Nanobody edits against a Frankiaceae SWIM-type domain-containing protein

The surface that this nanobody covered on its target, a SWIM-type domain-containing protein from Frankiaceae, was made mostly of loops and short strands, with a helix at its edge. Aromatic and aliphatic side chains lay there among small polar and acidic ones. All structures and outcomes here are model predictions, and experiments might show different effects on binding.

Target sequence: MPTNTPSPTHTARCIRCNRTLRGAKSVAAGIGPTCAKKVAAETADYSPEQAAKAVRLVAAGEVVKAPSKAFHGLHLVRGTYYATTTDCSCEGAQAHMACYHTLAVRLTVAA

Starting nanobody sequence: QVQLVESGGGLVQSGDSLRLSCTASGRLSSLDLLGWYRQAPGKRRELVADIDSNGNTSYADSVKGRFTISRDNTKDTVYLQMNSLKPEDTAVYYCNALRLSTFRAYWGKGTQVTVSS

The two are predicted to dock like this:
């Protein structure tokens, strides 16, 4: 159950660990700085900001395993992007940049 | 590149049927996953149905038993047969394809389906 402990605007819970967030930056991101650093460290190609976005996608149920059995590890992100742990159909990944959608898939399969 | 063009949308009554068509500008058989997505006002785009190169199909729970995806590689066309339409099916319907060799997705511009009560 979320709680409304006071902060600059309102309180939130860390999407990853469910602890109460108090700092304005953490409340806006939906993830605590320690958890964001842990996720970023496990995935050295990503920034803490990308890790926060990825965790938020997973917590919102926006990363869904694609129903096709012929494509191992294929997921649908935000109902639009096909992604695996290494590939994504989004514009950033098509430009050969690490995108936070692949990180979101990595977090889903690691759980 | 591949262009996908949808047709068959329109305004219908609850309980009616519609068939959507999506024609690809290239060989449909070279695309690994074909699908229909929809986006209703105020909602996120969601998968409705897909079909892979082996003919395996999958459906969203909300459309199972009412919608059927199929393809005709000789016409480079994928279809969505929509039966027993409900007002909740009102959305823009998008055709989508994924080519795994390049991991590139292709989207149509969409066709409106409106189901009145």
């Amino acid at each position: 159950m979320p709680t409304n402990t006071p902060s600059p605007t309102h309180t939130a819970r860390c999407i990853r660990c469910n602890r109460t967030l108090r700092g304005a930056k953490s409340v806006a991101a939906g993830i605590g700085p320690t958890c964001a650093k842990k996720v970023a460290a496990e995935t050295a190609d990503y920034s803490p900001e990308q890790a926060a976005k990825a965790v938020r996608l997973v917590a919102a149920g926006e990363v869904v395993k694609a129903p096709s059995k012929a494509f191992h590890g294929l997921h649908l992100v935000r109902g639009t992007y096909y992604a695996t742990t290494t590939d994504c159909s989004c514009e950033g990944a098509q430009a050969h940049m690490a995108c936070y959608h692949t990180l979101a898939v990595r977090l889903t399969v690691a759980a | 590149q591949v262009q996908l063009v949808e047709s068959g949308g329109g305004l219908v009554q609850s309980g009616d049927s519609l068939r959507l068509s999506c024609t690809a500008s290239g060989r449909l058989s070279s695309l690994d996953l074909l699908g229909w997505y929809r986006q209703a006002p105020g909602k996120r785009r969601e998968l409705v149905a897909d079909i892979d190169s082996n003919g395996n199909t999958s459906y969203a729970d909300s459309v199972k038993g009412r919608f059927t995806i199929s393809r005709d590689n000789t016409k480079d066309t994928v279809y969505l047969q929509m039966n027993s339409l409900k007002p909740e099916d009102t959305a823009v319907y998008y055709c989508n394809a994924l080519r795994l060799s390049t991991f590139r997705a292709y989207w149509g511009k969409g066709t409106q389906v409106t189901v009145s009560s």

Residues are numbered sequentially along each chain, with no antibody numbering scheme. In the starting model, the binder's CDR1 and CDR2 met the target loop carrying P67, S68 and F71. CDR3 lay across target L74, Y82 and the stretch running on to S89, and reached Q94 in the helix. The binder's framework touched target P67, L76, T80 and Y82 and formed a salt bridge with E62. Each candidate was made from the running best and compared with it.

Candidate 1. The pair S53R/N96T raised the predicted affinity. Binder position 53, in CDR2, had no lasting contact with the target as either serine or arginine. In CDR3, N96 had rested against target Y82 and hydrogen-bonded to it, while the shorter, branched threonine kept only the packing. Binder Y37 also lost its bond to Y82, but D50 and S58 in CDR2 gained bonds to target S68 and the K69 backbone. The interface may have settled toward that loop, though neither edit could be credited alone. Both were carried forward.

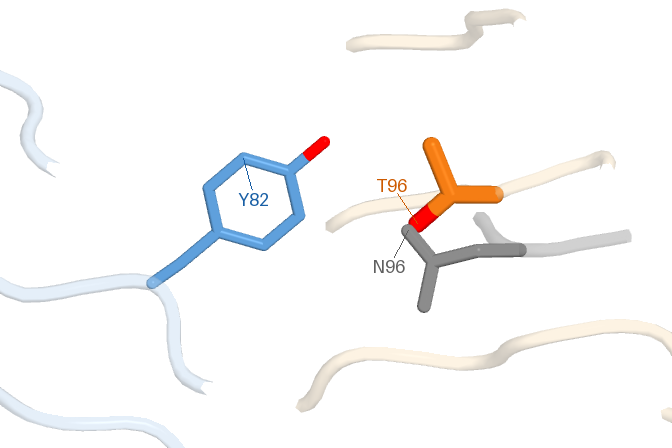
N96T beside target Y82, with the old side chain in gray, the new one in orange and the target's residues in blue. Here and below, any dashes link polar atoms that lie close in one sampled model; the text goes by what most predictions agree on, which may be fewer bonds.

Candidate 2. Swapping in D32K left the nanobody a stronger predicted binder. This CDR1 position went from negative to positive charge, yet neither side chain held a steady contact with the target at this stage. The one addition was framework R45 reaching target L76, so the contacts did not explain the gain. K32 joined the running best.

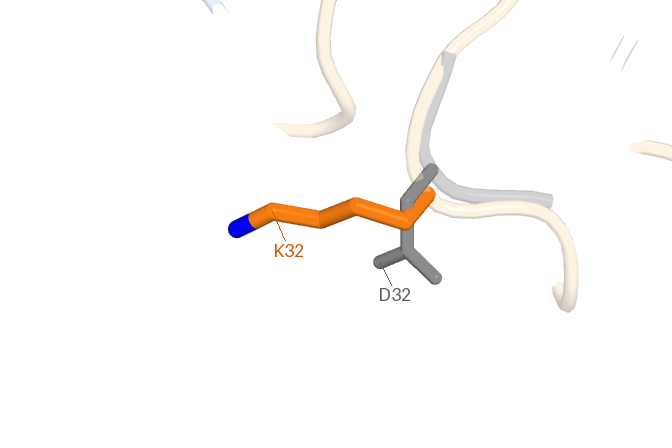
Close-up of D32K, with no target residue near enough to be drawn.

Candidate 3. Checked computationally, L100G looked like an upgrade. The CDR3 leucine had leaned on target F71, which glycine only grazed. Binder K32 now lay against F71 and A70 and hydrogen-bonded to the A70 backbone, while framework contacts with target Y82, L76 and S68 fell away. Removing the leucine may have let CDR1 close onto the target loop, where lysine could offer both a long aliphatic stem and an amine for a backbone carbonyl. G100 was kept, and the running best now carried D32K/S53R/N96T/L100G.

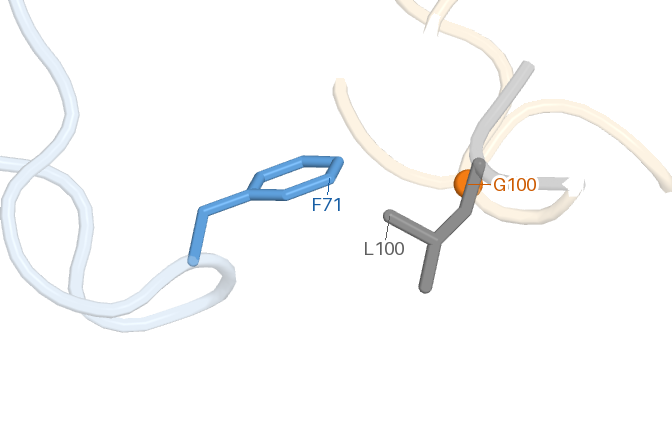
L100G shown with target F71.

Candidate 4. In the A105P variant, the binder's predicted hold on the target was far weaker. The CDR3 alanine had sat against target Y82, whereas proline touched S89 and the whole pose shifted. Binder K32 lost target A70 and L33 lost S68, despite new contacts from L33 to Y82 and from Y37 to T80. Proline adds bulk and restricts the backbone, and either could have unseated CDR3. The edit was dropped.

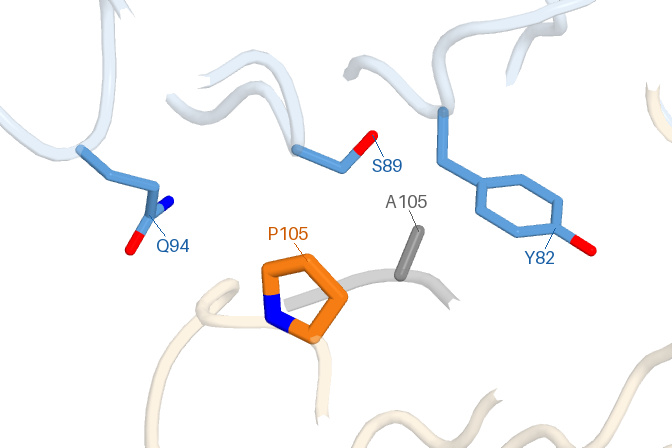
A105P shown with target Y82, S89 and Q94.

Candidate 5. F103H sharply lowered the predicted affinity. In the running best, this CDR3 phenylalanine nestled among target F71, L74, Y82, A83, T84, D87, C88 and S89, and its backbone hydrogen-bonded to Q94. With histidine, the complex could not be modelled reliably, so there were no new contacts to interpret. A smaller, more polar ring was probably a poor substitute in a pocket partly walled by aromatic and aliphatic groups. F103 stayed.

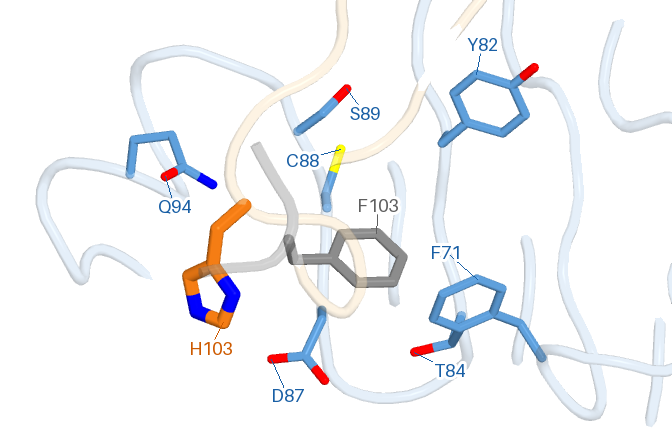
F103H shown with target F71, Y82, T84, D87, C88, S89 and Q94.

Candidate 6. Introducing T102N/F103W left a weaker binder in the prediction. Both CDR3 positions kept their backbone bonds to target Q94. Tryptophan retained much of the phenylalanine's pocket but lost A83 and S89, and nearby binder L98 lost target L74. New hydrogen bonds from binder S58 to the target P67 backbone and from T96 to Y82 did not compensate. The larger ring may have fitted less closely, although its effect could not be separated from that of T102N. Neither edit was kept.

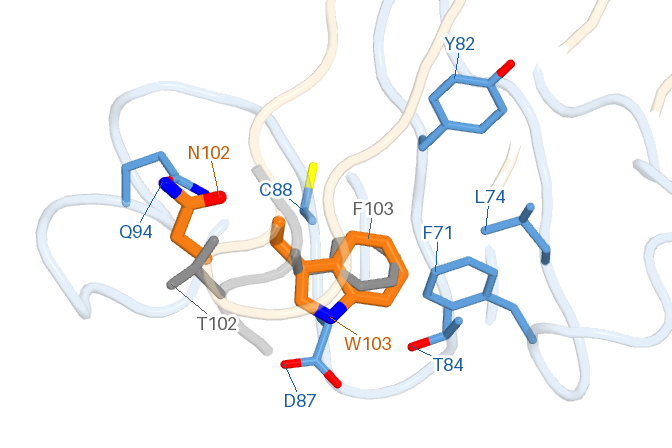
T102N/F103W shown with target F71, L74, Y82, T84, D87, C88 and Q94.

Candidate 7. When modelled, K32Q/F103Y looked like a major downgrade. No dependable binding arrangement emerged. The edits replaced the lysine that had met target A70 and F71 with a shorter, neutral amide, and added a hydroxyl to the ring that had occupied the CDR3 pocket. That hydroxyl might have lacked room or a bonding partner, but either edit could have contributed. The pair was discarded.

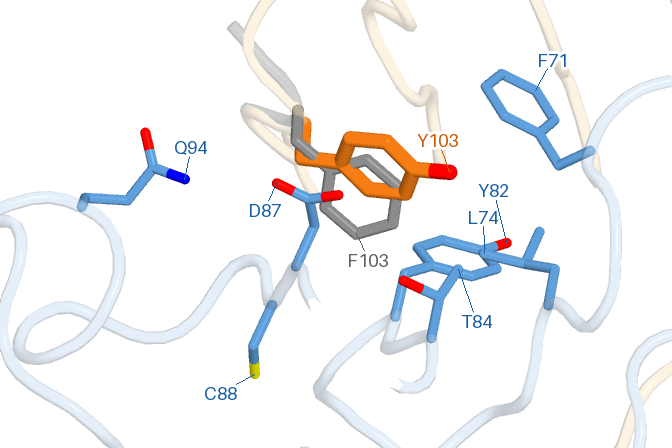
F103Y shown with target F71, L74, Y82, T84, D87, C88 and Q94.

Candidate 8. With L33G, the computed hold on the target was much weaker. The CDR1 leucine had packed against target S68 and F71, while glycine made only glancing contact with A70 and F71. Neighbouring binder K32 lost its bond and packing with A70, and S58 left target P67. Gains at binder Y37, R45 and D50 did not offset this. The leucine's hydrophobic bulk appeared to help seat CDR1 on the target loop, and it was retained.

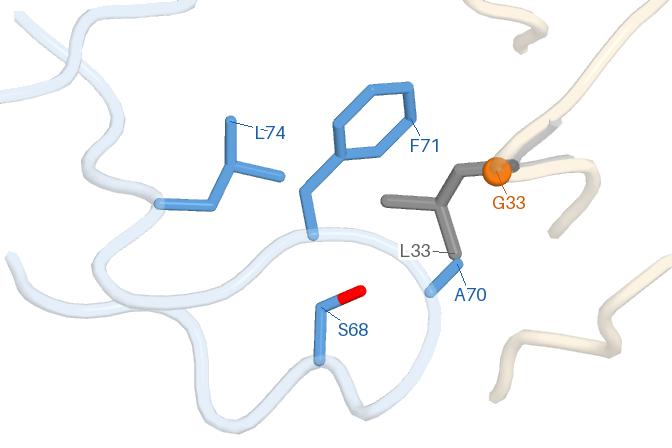
L33G shown with target S68, A70, F71 and L74.

Candidate 9. The pair L33D/A105D cut the predicted affinity steeply. In CDR1, D33 still touched target F71 and exchanged packing with S68 for a hydrogen bond. In CDR3, D105 kept Y82 and added S89. Binder K32 lost its bond to the target A70 backbone, and D52 lost A70 too. Each edit put a carboxylate beside an aromatic ring, where shedding water was probably costly, but their shares of the loss were unknown. Both were dropped.

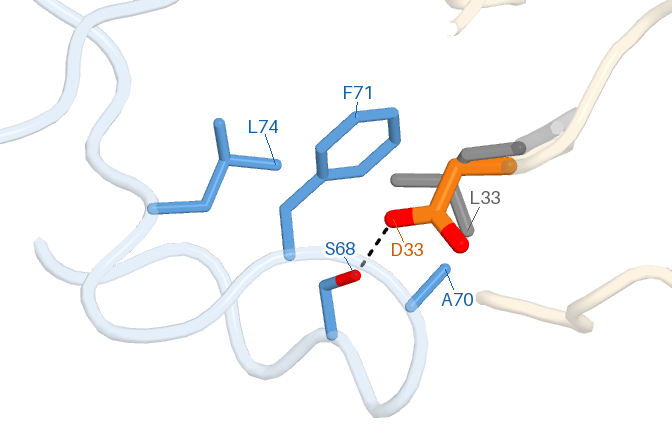
L33D shown with target S68, A70, F71 and L74.

Candidate 10. Swapping in L98D/F103E left the nanobody a far weaker predicted binder. CDR3 residue L98 had spanned target F71, L74 and Y82, all of which F103 also touched. With acids at both positions, the model found no trustworthy placement. The pair removed much of CDR3's hydrophobic surface, and glutamate at 103 would also have faced target D87, a plausible source of repulsion. The cost of L98D alone was not established, and the running best stood.

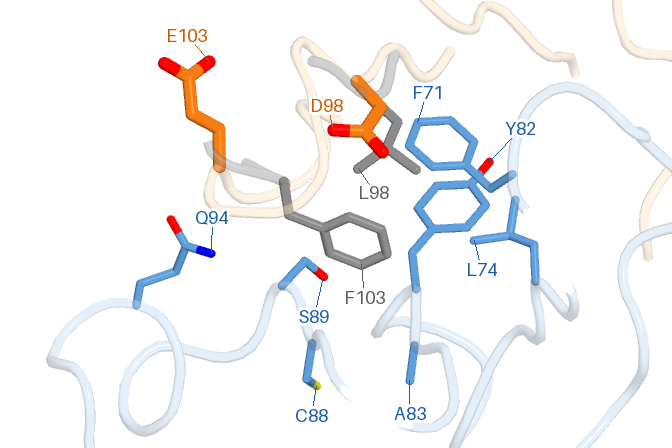
L98D/F103E laid onto the earlier design's pose, with target F71, L74, Y82, A83, C88, S89 and Q94.

Candidate 11. Assessed by computation, K32N/T96N looked like a downgrade. N32 in CDR1 kept target F71 but lost the packing and backbone bond at A70, and binder L33 lost F71. Restoring N96 in CDR3 brought back the starting design's hydrogen bonds to target Y82, from both N96 and Y37. Those bonds evidently were not enough. Asparagine may have been too short to do the lysine's job, though the edits were not separated. K32 and T96 remained.

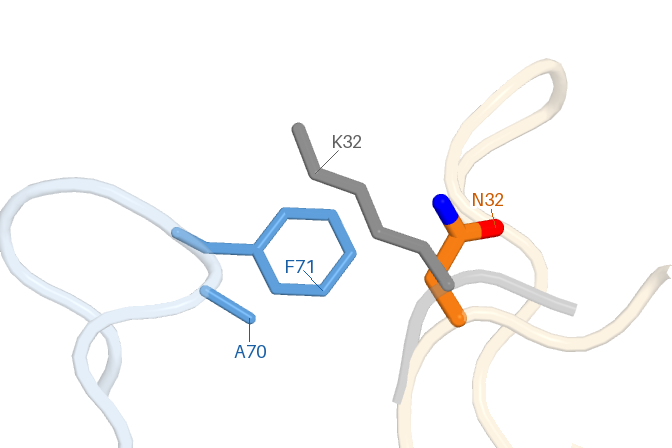
K32N shown with target A70 and F71.

Candidate 12. In the F103M variant, the modelled hold was far weaker. Methionine kept target Y82, A83 and D87 but lost F71, L74, T84, C88 and S89, along with the backbone bond to Q94. Hydrophobicity alone thus seemed insufficient here, since a slim, flexible chain did not reach the pocket's walls as the flat ring had. The edit was not carried forward.

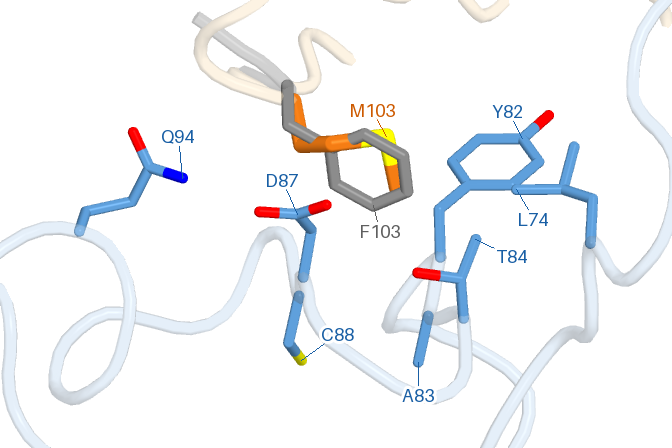
F103M shown with target L74, Y82, A83, T84, D87, C88 and Q94.

Candidate 13. F103L greatly reduced the predicted affinity. Leucine reached target F71, L74, A83, D87 and C88, but gave up Y82, T84, S89 and the Q94 bond. In the framework, Y37 gained target Y82 and W107 lost its packing with T80. Leucine and methionine covered different parts of the pocket and both lost Q94, suggesting that the ring both filled the space and positioned the CDR3 backbone. Phenylalanine was retained.

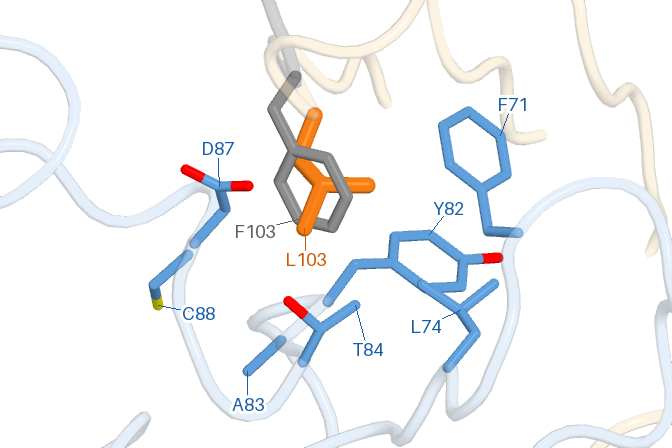
F103L shown with target F71, L74, Y82, A83, T84, D87 and C88.

Candidate 14. Introducing L33N left a much weaker binder in the model. Asparagine still touched target F71 but lost S68, and binder S58 came away from target P67. New contacts with target Y82 from binder Y37 and T96 did not make up for it. Because asparagine is close to leucine in size, the result suggested that nonpolar character mattered here as well as volume. The edit was dropped.

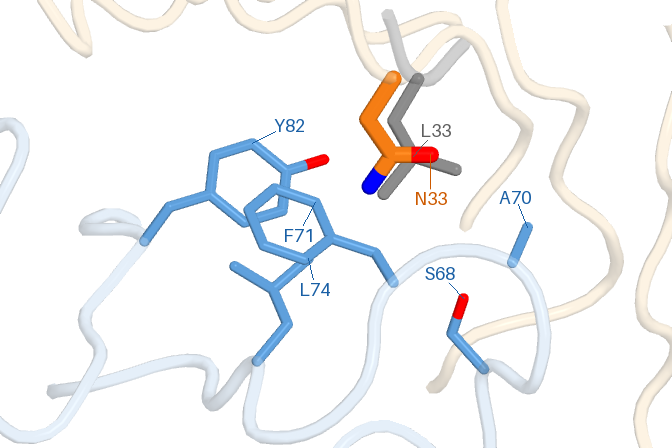
L33N shown with target S68, A70, F71, L74 and Y82.

Candidate 15. In the prediction, L33Y/D50S looked like a wash. Tyrosine kept the leucine's contacts with target S68 and F71 and extended to L74 and Y82. CDR2 position 50 barely reached the target as either aspartate or serine. Binder N56 gained target K69, while L47 and S58 both lost P67. A large ring therefore seemed tolerable at 33, at least alongside S50, with its added packing perhaps offset by the loss at P67. The running best was unchanged.

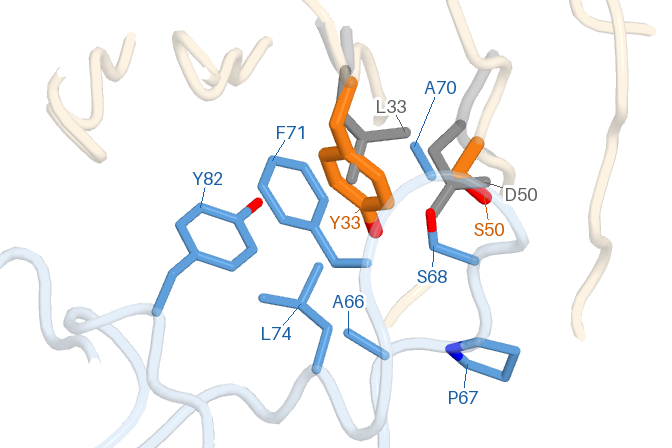
L33Y/D50S shown with target A66, P67, S68, A70, F71, L74 and Y82.

Candidate 16. With A105Y, the binder's predicted hold was far weaker. Tyrosine kept target Y82 and added L74, but binder K32 lost A70 and L33 lost S68. The same CDR1 contacts had gone with proline at this position, suggesting that anything larger than alanine here might lever the binder away from the target loop. A105 stayed.

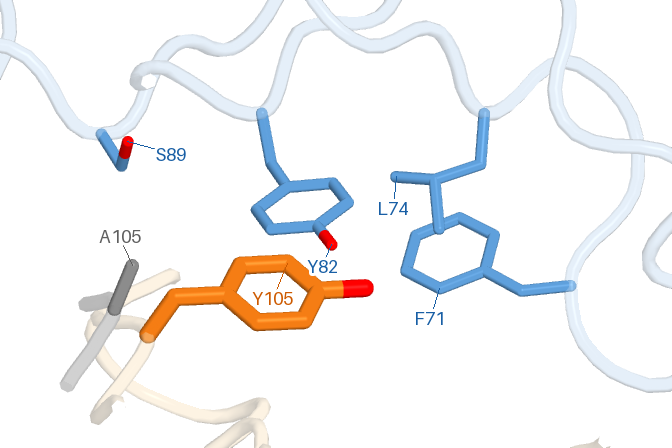
A105Y shown with target F71, L74, Y82 and S89.

Candidate 17. The pair K32E/F103Q lowered the predicted affinity severely. The complex could not be placed with confidence. Glutamate lacked the amine suited to bonding with the target A70 backbone, and glutamine put a flexible polar chain where the CDR3 ring had been. Earlier results suggested that losing F103 could have been enough, so little was learned about E32 itself. Neither edit was kept.

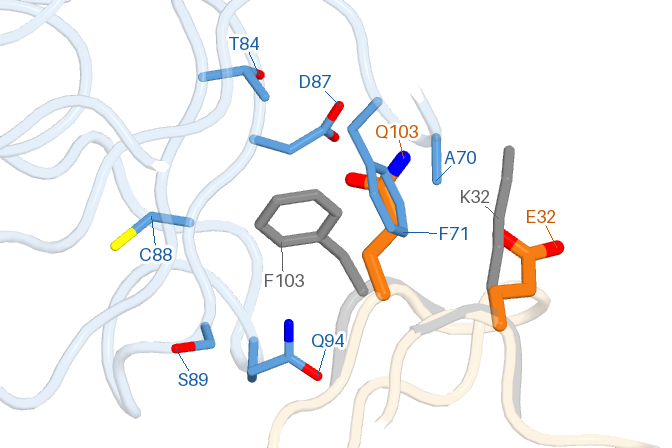
K32E/F103Q laid onto the earlier design's pose, with target A70, F71, T84, D87, C88, S89 and Q94.

The best design overall was candidate 3, carrying D32K/S53R/N96T/L100G. It was predicted to bind far better than the starting nanobody, and its interface was modelled with moderate confidence.

Final nanobody sequence: QVQLVESGGGLVQSGDSLRLSCTASGRLSSLKLLGWYRQAPGKRRELVADIDRNGNTSYADSVKGRFTISRDNTKDTVYLQMNSLKPEDTAVYYCTALRGSTFRAYWGKGTQVTVSS

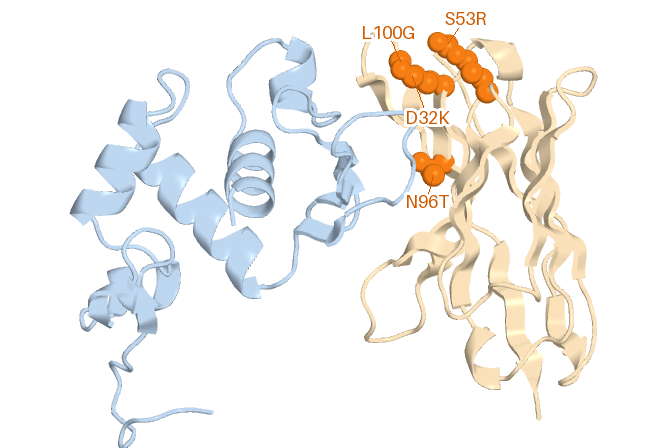
The whole final complex, with the target in pale blue, the binder in pale orange and the side chains that differ from the start as orange spheres.

Against this target, the predictions favored hydrophobic cover for F71, L74 and Y82, anchored by phenylalanine at binder position 103. That ring filled the pocket extending to target D87, C88 and S89, while the backbones of binder 102 and 103 bonded to Q94. Histidine, methionine and leucine were each very costly there, and no paired edit replacing F103 matched it. Binder L98 covered the same hydrophobic patch, though it was never changed alone.

At the target's S68 to F71 loop, the predictions favored a bulky, largely nonpolar residue at binder 33, either leucine or, alongside D50S, tyrosine. They also favored lysine at 32, which reached the A70 backbone once position 100 was glycine. Alanine at 105 outperformed every larger replacement tried. T96 and R53 helped as a pair, with their separate roles unresolved. The framework completed the interface, with Y37 and W107 on target L76, W107 on T80, L47 on P67 and R44 paired with E62, but these positions went untested. The changes to avoid were glycine or small polar residues at 33, added bulk at 105, acids against the hydrophobic patch, and any exchange of close packing for extra hydrogen bonds to target Y82.